# Fitting a minibinder to an Mth938-like domain

A surface that mixes oily side chains with charged ones poses a chemical dilemma. Covering the nonpolar groups is favorable, but it can also strip water from nearby charges, which then need new partners. The site considered here, on the Mth938-like domain-containing protein from an Alphaproteobacteria bacterium, spreads such a mixture across a helix and neighboring strands and loops.

Target sequence: MPAPDPAQVQVIRTYGPGHFLISGRDWREPVLVMAGATAPWPVTRPEELSADNVAIVRAGAAPAEILVVGCGSRAVFIAPAVRAALKAAGLAIEVVDTGSACRIYNVLLAEGRRVAAALIPL

Starting minibinder, 68 residues: NSITAEEDGDFIRFRVEEDYRDSDGKWRTLRPVFEVRKDHPPGFEDDVLRDAEIIVRIIKRLAERAKQ

A model of the two together, with the target as the first chain:
Amino acid sequence: MPAPDPAQVQVIRTYGPGHFLISGRDWREPVLVMAGATAPWPVTRPEELSADNVAIVRAGAAPAEILVVGCGSRAVFIAPAVRAALKAAGLAIEVVDTGSACRIYNVLLAEGRRVAAALIPL
Amino acid sequence: NSITAEEDGDFIRFRVEEDYRDSDGKWRTLRPVFEVRKDHPPGFEDDVLRDAEIIVRIIKRLAERAKQ
Repeated sequence: MPAPDPAQVQVIRTYGPGHFLISGRDWREPVLVMAGATAPWPVTRPEELSADNVAIVRAGAAPAEILVVGCGSRAVFIAPAVRAALKAAGLAIEVVDTGSACRIYNVLLAEGRRVAAALIPL
Repeated sequence: NSITAEEDGDFIRFRVEEDYRDSDGKWRTLRPVFEVRKDHPPGFEDDVLRDAEIIVRIIKRLAERAKQ
């Protein structure tokens, strides 16, 4: 491993037009940020949010309890059926703009919460 | 609720204090700290105050779930 991930904690260091700096890496695509890992989120638009395409945030030893969804410049409508499916999967979700999502994620992470983020770049 | 801002190099640090009543009727205080780059829009005070309210909403929802 070339350099250690800082405590494997995925802090969103920078977020701006078209990119994120997370754990020393630059990301220029939609991402899922979770305990110990950041991965591509296989969507192009926030309306594609589903329980299936974020399921990985519940996988593993430390499943997320909170999912903060960053929709780009503005929050978008998410259908009640999608919200219900995410709740049934054990996720409390908040749907906001990406700037807010990044800031909220970092605060909840610092508070020791099991939080993940699903982010569309600004 | 209150907010203070302090510049530190390329960052602005917002310290927020949010009082709320938990589900048991007791007062609690959340003191989140937001660090935002000075050149990174949109890191304005109103946005940070809104973020803090959302965090309180999340924490209250988790506390309700824990009682089930």

All structures here are computed, and each outcome reflects a model's assessment of the predicted interface rather than a measurement. Every candidate is made from, and compared with, the best design so far, called the current lead. Mutations are always in the binder.

## Asp51 to Asn and Arg65 to Tyr

Changing Asp51 to Asn and Arg65 to Tyr, both in the binder's helix, gives a large predicted loss. Asp51 forms a salt bridge with target Arg103, hydrogen-bonds to Ser100 and rests against Ile104; neutral Asn only grazes Ser100. Position 65 makes marginal contact either way. The missing negative charge is the likelier cause, though the paired mutations leave this unproven.

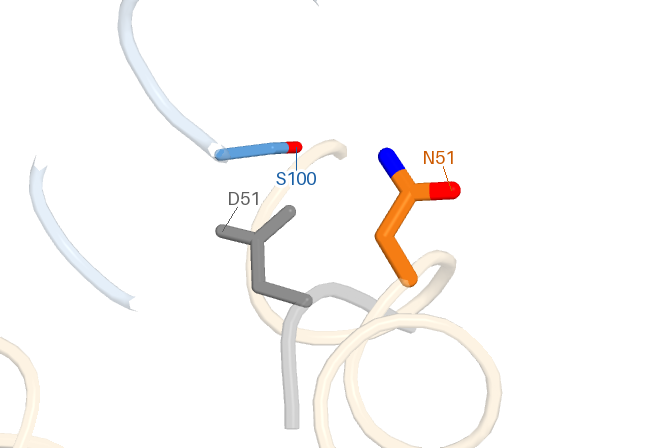
Asp51 to Asn near target Ser100, with the old binder laid onto the new pose; old side chains are gray, new ones orange and target residues blue. Only one of the repeated predictions is pictured each time, with dashes for its possible hydrogen bonds; a bond that most other predictions lack is treated as absent in the text.

## Ile55 to Glu

Ile55 to Glu is predicted to impair binding. This helix isoleucine lies against target Ile104 and Val107. With Glu, the binder adopts a different pose, trading the Val107 contact for a hydrogen bond to target Ser100 and a salt bridge with Arg103. The new polar bonds apparently do not repay the loss of a good nonpolar fit.

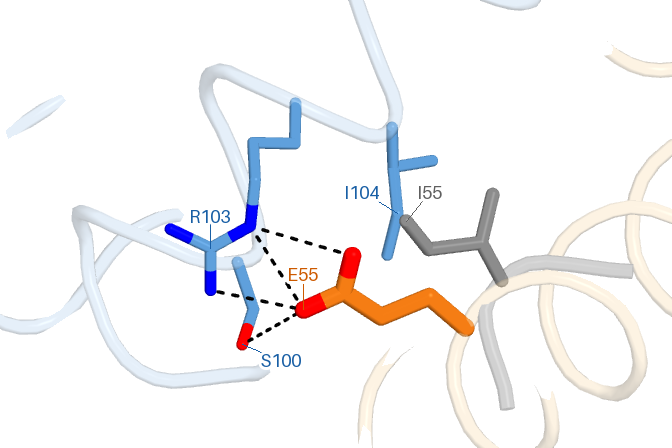
Ile55 to Glu beside target Ser100, Arg103 and Ile104, with the old binder laid onto the new pose.

## Pro32 to Tyr

The modelled interaction gets weaker when Pro32 becomes Tyr. Either loop residue touches target Val107, but binder Phe34 now loses its own contact there, while binder Arg65 gains a hydrogen bond to the backbone of target Glu65. The bulky ring may disturb its neighbor's packing.

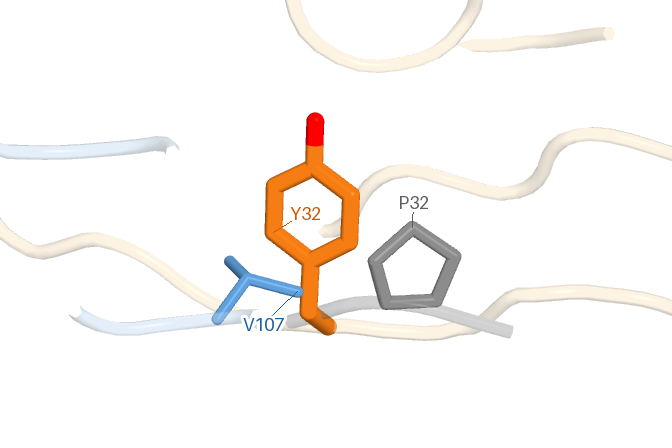
Pro32 to Tyr beside target Val107.

## Phe34 to Arg

Phe34 to Arg brings a large predicted loss. From a binder strand, the phenyl ring lies against target Arg103 and Val107. The candidate cannot be placed reliably, so its contacts are unknown. Plausibly, it suffers both from removing a nonpolar surface and from bringing two positive charges together.

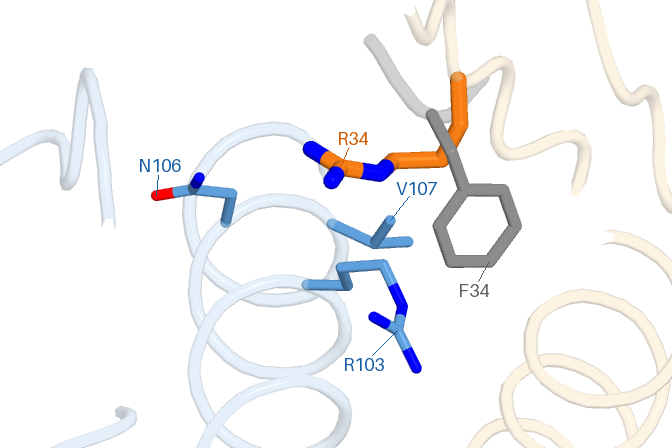
Phe34 to Arg with target Arg103, Asn106 and Val107.

## Ile54 to Arg and Arg65 to Lys

With Ile54 to Arg and Arg65 to Lys in the helix, the modelled interaction gets much weaker. Ile54 fits against target Glu94 and Ile104, whereas Arg54 forms a salt bridge with Asp97 and a hydrogen bond to Ser100. Lys65 replaces glancing contacts with bonds to target Glu94 and the Ile93 backbone. Exposed polar bonds compete with water, so these may be worth less than the packing given up.

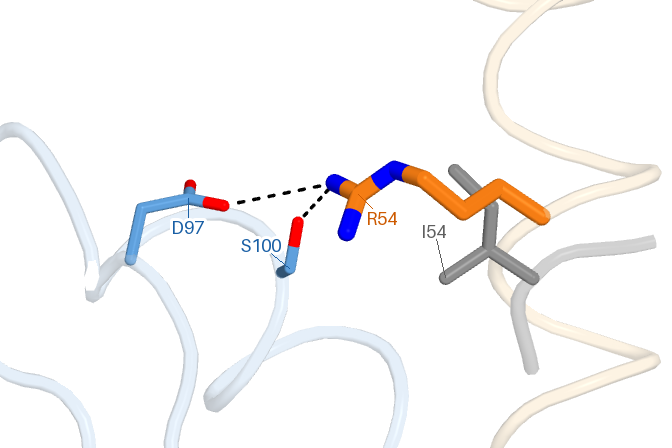
Ile54 to Arg near target Asp97 and Ser100, with the old binder laid onto the new pose.

## His40 to Met and Ile54 to Val

Together, His40 to Met and Ile54 to Val give a predicted gain, and this candidate becomes the current lead. Val54 keeps the helix in contact with target Glu94 and Ile104. In the loop, Met40 only brushes target Tyr15, where His40 makes fuller contact. These contacts do not explain the gain, and neither mutation can be credited alone.

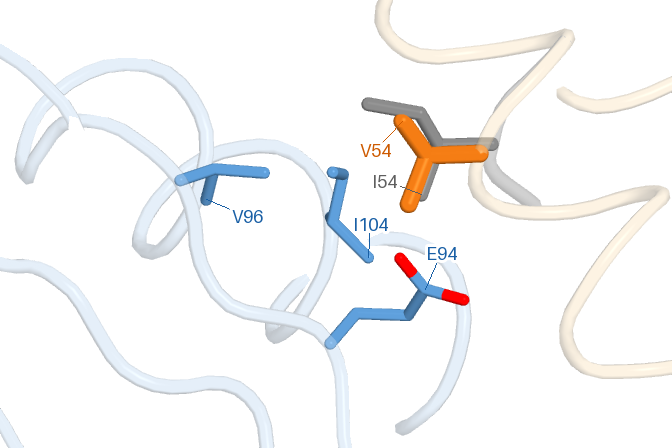
Ile54 to Val among target Glu94, Val96 and Ile104.

## Pro42 to Asp

Pro42 to Asp is predicted to improve binding and is carried forward. The loop proline has no consistent partner, but Asp lies against target Tyr15, hydrogen-bonds to it and forms a salt bridge with Arg103. These additions seem to outweigh the nearby negative charge of target Asp97 and the loss of binder Phe44's contact with Arg103.

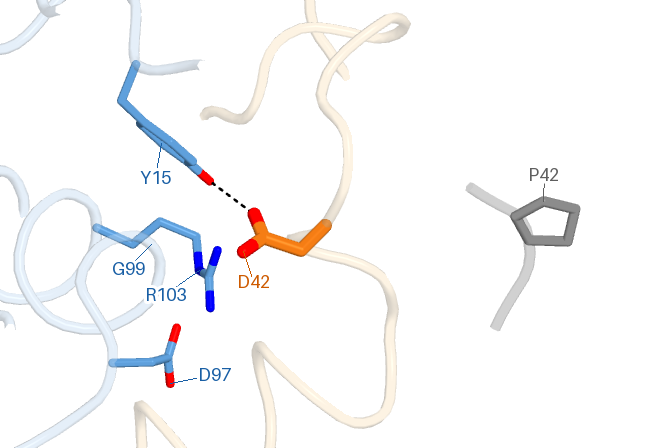
Pro42 to Asp with target Tyr15, Asp97, Gly99 and Arg103, the old binder laid onto the new pose.

## Asp47 to Gly, Arg57 to Met and Ile58 to Val

A large predicted loss follows from Asp47 to Gly, Arg57 to Met and Ile58 to Val. In the current lead's helix, Asp47 skims target Arg103, Arg57 pairs with Glu94, and Ile58 sits against Ile66 and Glu94. No dependable pose emerges for the candidate. A lost charge pair, reduced packing and glycine's tendency to loosen helices could all contribute.

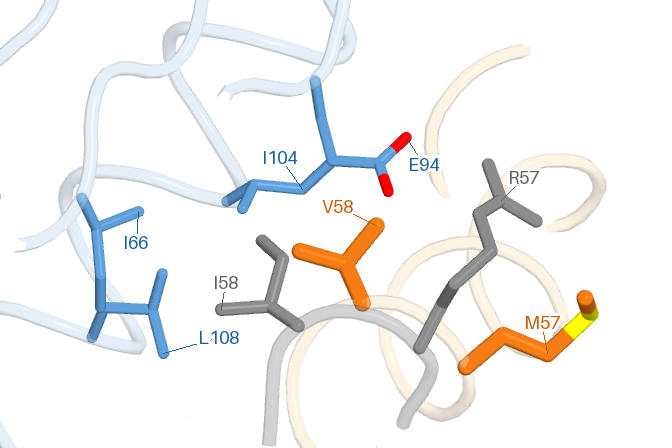
Ile58 to Val and Arg57 to Met, laid onto the earlier pose near target Ile66, Glu94, Ile104 and Leu108.

## Glu18 to Leu and Arg37 to Phe

Two strand mutations, Glu18 to Leu and Arg37 to Phe, are predicted to impair binding greatly. Glu18 has no lasting target contact, and Arg37 only brushes target Arg13 and Thr14. The candidate's placement is uncertain, and the old contacts offer little explanation. Replacing charges with oily groups might affect the binder's own fold.

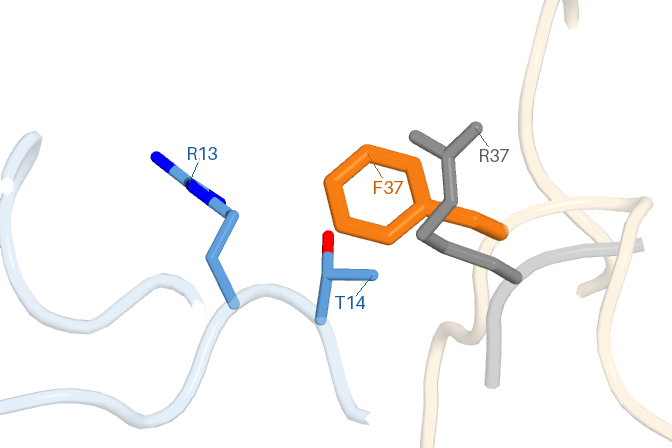
Arg37 to Phe, laid onto the earlier pose beside target Arg13 and Thr14.

## Val54 to Arg and Arg61 to Tyr

Val54 to Arg with Arg61 to Tyr makes the modelled interaction much weaker, leaving no trustworthy pose. The helix gives up a compact side chain against target Glu94 and Ile104, plus an arginine that bonds to both Glu94 and the Ile93 backbone. Arg54 again accompanies a large loss, suggesting a poor fit, although again it is not tested alone.

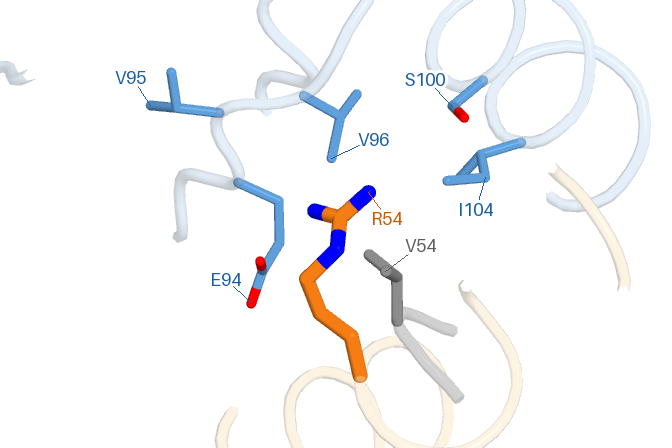
Val54 to Arg, laid onto the earlier pose near target Glu94, Val96, Ser100 and Ile104.

## Ile12 to Thr, Val36 to Ile and Phe44 to Thr

The modelled interaction gets stronger with Ile12 to Thr, Val36 to Ile and Phe44 to Thr, and all three enter the current lead. On its strand, Val36 scarcely reaches target Arg103; Ile, one carbon larger, settles against it. Strand position 12 and loop position 44 have no steady target contact before or after. Better packing is a reasonable inference, but the threonines could act indirectly.

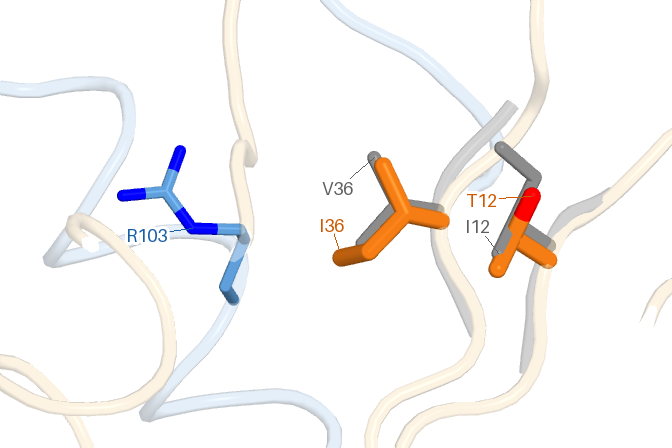
Val36 to Ile and Ile12 to Thr, shown with target Arg103.

## Arg37 to Gln, Asp42 to Phe and Ile59 to Trp

Combining Arg37 to Gln, Asp42 to Phe and Ile59 to Trp produces a large predicted loss. Position 37 stays peripheral, and helix position 59 exchanges contact with target Arg113 for packing and a hydrogen bond at Glu111. Phe42 loses the aspartate's bonds to target Tyr15 and Arg103, making it a natural suspect. However, binder Phe34, Arg61 and Arg65 also lose contacts, so the disturbance is widespread.

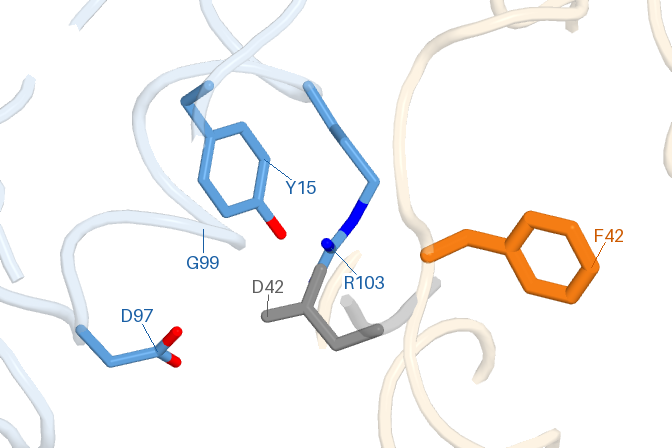
Asp42 to Phe with target Tyr15, Asp97, Gly99 and Arg103.

## Ile59 to Tyr

Ile59 to Tyr leaves predicted binding about the same and is not adopted. Tyr preserves the contact with target Arg113, reaches Leu108, and hydrogen-bonds to Glu111 and Arg113. There appears to be room for a ring here, but the added bonds may merely replace bonds to water.

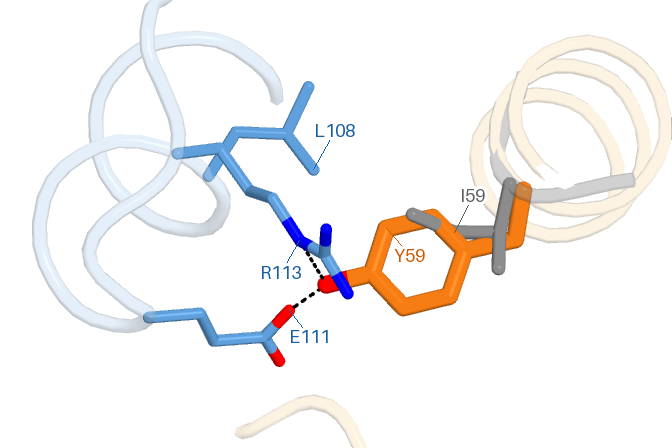
Ile59 to Tyr beside target Leu108, Glu111 and Arg113.

## Ile36 to Gln, Met40 to His and Arg61 to Ile

The candidate carrying Ile36 to Gln, Met40 to His and Arg61 to Ile shows a predicted loss. Gln36 loses hold of target Arg103, and His40 touches target Thr14 where Met40 now reaches both Thr14 and Tyr15. Ile61 rests on target Ala92 but cannot reproduce arginine's bonds to Glu94 and the Ile93 backbone. Any of these could contribute.

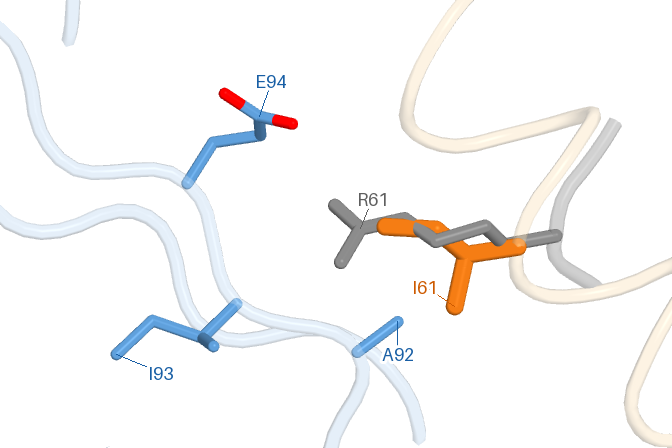
Arg61 to Ile near target Ala92, Ile93 and Glu94.

## Phe34 to Leu, Arg57 to Pro and Arg65 to Leu

Phe34 to Leu, Arg57 to Pro and Arg65 to Leu are together predicted to impair binding severely, and the binder's position becomes unclear. The mutations remove the ring against target Arg103 and Val107, a salt bridge to Glu94, and a side chain that hydrogen-bonds to the Gly90 backbone. Proline, which lacks a backbone NH, may also disrupt the helix.

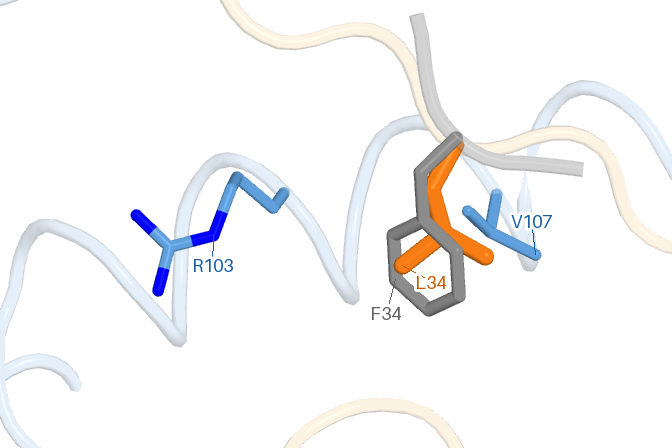
Phe34 to Leu beside target Arg103 and Val107.

## Met40 to Arg, Ile59 to Leu and Leu62 to Lys

With Met40 to Arg, Ile59 to Leu and Leu62 to Lys, the modelled interaction gets far weaker. Arg40 leaves target Thr14 but hydrogen-bonds to the Tyr15 backbone, and Leu59 still meets target Arg113. In the helix, Lys62 keeps leucine's contact with target Ile66 and adds a salt bridge to Glu65. A charge beside nonpolar Ile66 may be costly, as may contacts lost by binder Pro41 and Arg65, but the size of the loss is not clearly explained.

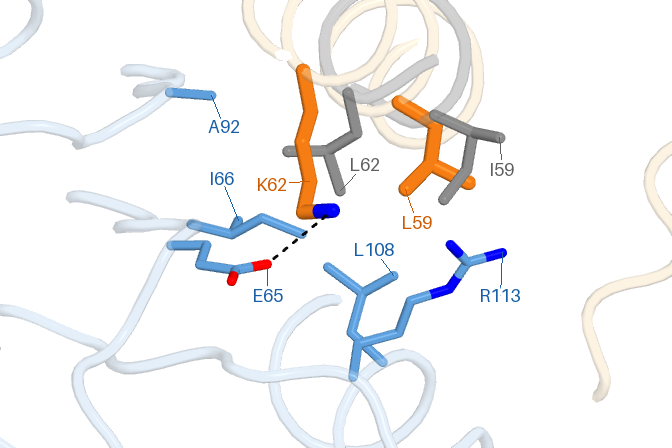
Leu62 to Lys and Ile59 to Leu with target Glu65, Ile66, Leu108 and Arg113.

## Ile55 to Ala

Trimming Ile55 to Ala gives a predicted loss. The lone methyl group no longer reaches target Ile104 and only grazes Val107 and Leu108. New contacts from binder Leu30, Pro32 and Arg37 do not make up the difference. Taken with the Glu result, this suggests that position 55 needs both bulk and nonpolar character.

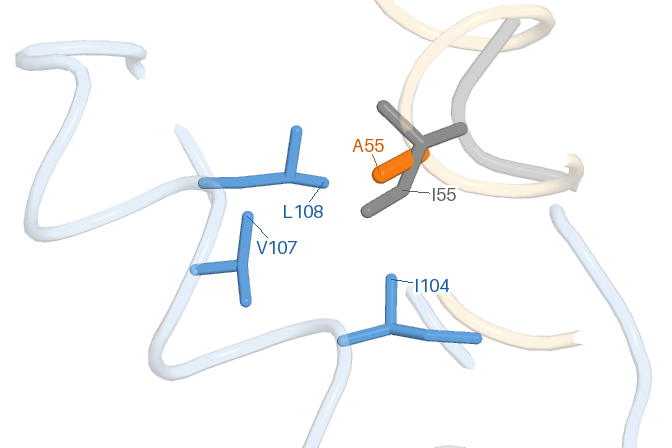
Ile55 to Ala near target Ile104, Val107 and Leu108.

## Asp42 to Arg, Asp51 to His and Val54 to Ile

The predicted loss is large for Asp42 to Arg, Asp51 to His and Val54 to Ile. Both salt bridges to target Arg103 disappear, as do the hydrogen bonds to Tyr15 and Ser100. Arg42 hardly contacts the target, His51 retains only packing, and Ile54 keeps valine's partners. Removing the negative charges around target Arg103 is the most plausible cause, though it is not isolated.

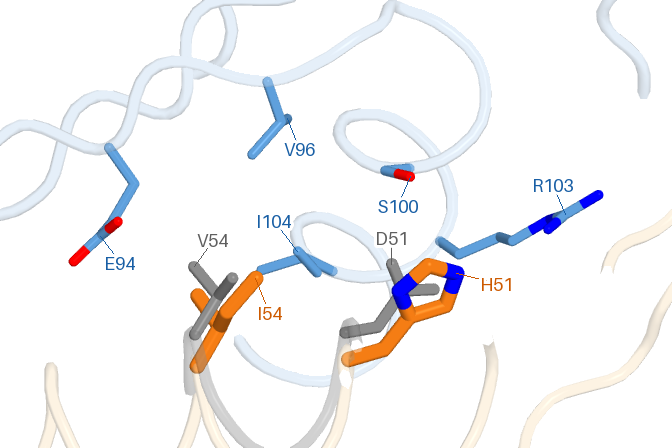
Asp51 to His and Val54 to Ile among target Glu94, Ser100, Arg103 and Ile104.

## Pro32 to Asp, Arg57 to Tyr and Leu62 to Trp

Pro32 to Asp, Arg57 to Tyr and Leu62 to Trp make the modelled interaction much weaker, with no reliable arrangement of the complex. Judging from the current lead, Asp32 would sit near target Val107 and the like-charged Glu111, Tyr57 would forfeit the salt bridge to target Glu94, and Trp62 might crowd target Ile66.

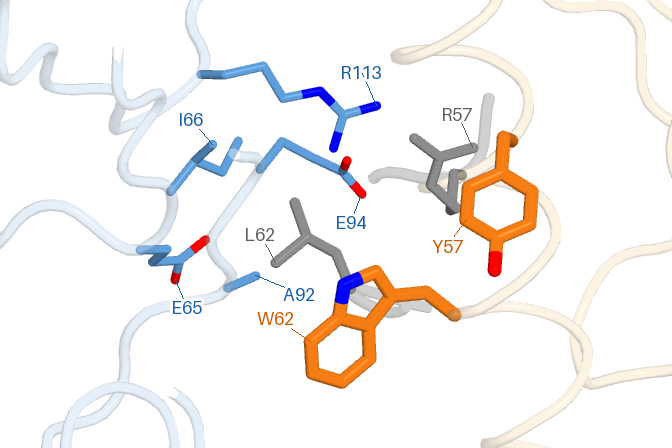
Leu62 to Trp and Arg57 to Tyr, laid onto the earlier pose near target Glu65, Ile66 and Glu94.

## The resulting design and what the predictions favor

The best design overall carries Ile12 to Thr, Val36 to Ile, His40 to Met, Pro42 to Asp, Phe44 to Thr and Ile54 to Val. It shows a large predicted gain over the start, and its interface is modelled with confidence.

Final sequence: NSITAEEDGDFTRFRVEEDYRDSDGKWRTLRPVFEIRKDMPDGTEDDVLRDAEVIVRIIKRLAERAKQ

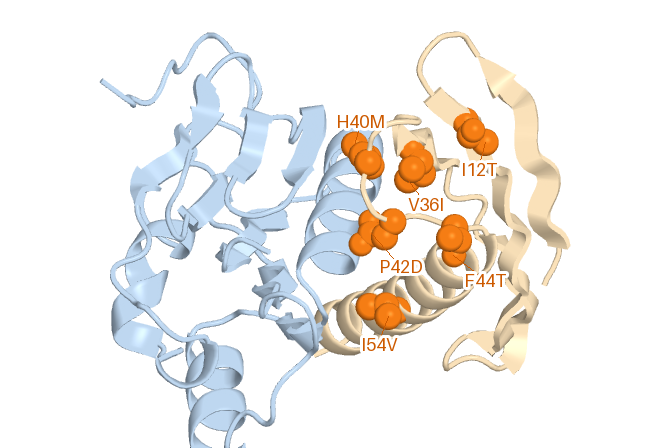
The whole final complex, with the target pale blue, the binder pale orange and side chains that differ from the start as orange spheres.

The predictions favor a binder that meets both the charged tip and the hydrocarbon stem of target Arg103. Binder Asp42 and Asp51 supply negative charge while hydrogen-bonding to target Tyr15 and Ser100, and binder Phe34 and Ile36 supply nonpolar packing. Nearby, binder Met40 and Pro41 cover target Thr14 through Gly16.

Along the binder's helix, the favored pattern is nonpolar at Val54, Ile55, Ile58 and Leu62, facing target Ile104, Val107 and Ile66. Binder Arg57 and Arg61 pair with target Glu94, and binder Arg65 reaches the Gly90 backbone. Position 59 accepts Ile or Tyr. Single mutations give the clearest support for Pro32, Phe34, Asp42 and Ile55; the other preferences rest on contacts and combined changes.

The predictions argue against putting charges at the nonpolar packing positions, shrinking Ile55, placing Tyr at position 32, or removing the charged partners of target Arg103 and Glu94. They favor adding a polar contact from a position with no steady partner, as at 42, over obtaining one at the expense of an existing nonpolar fit.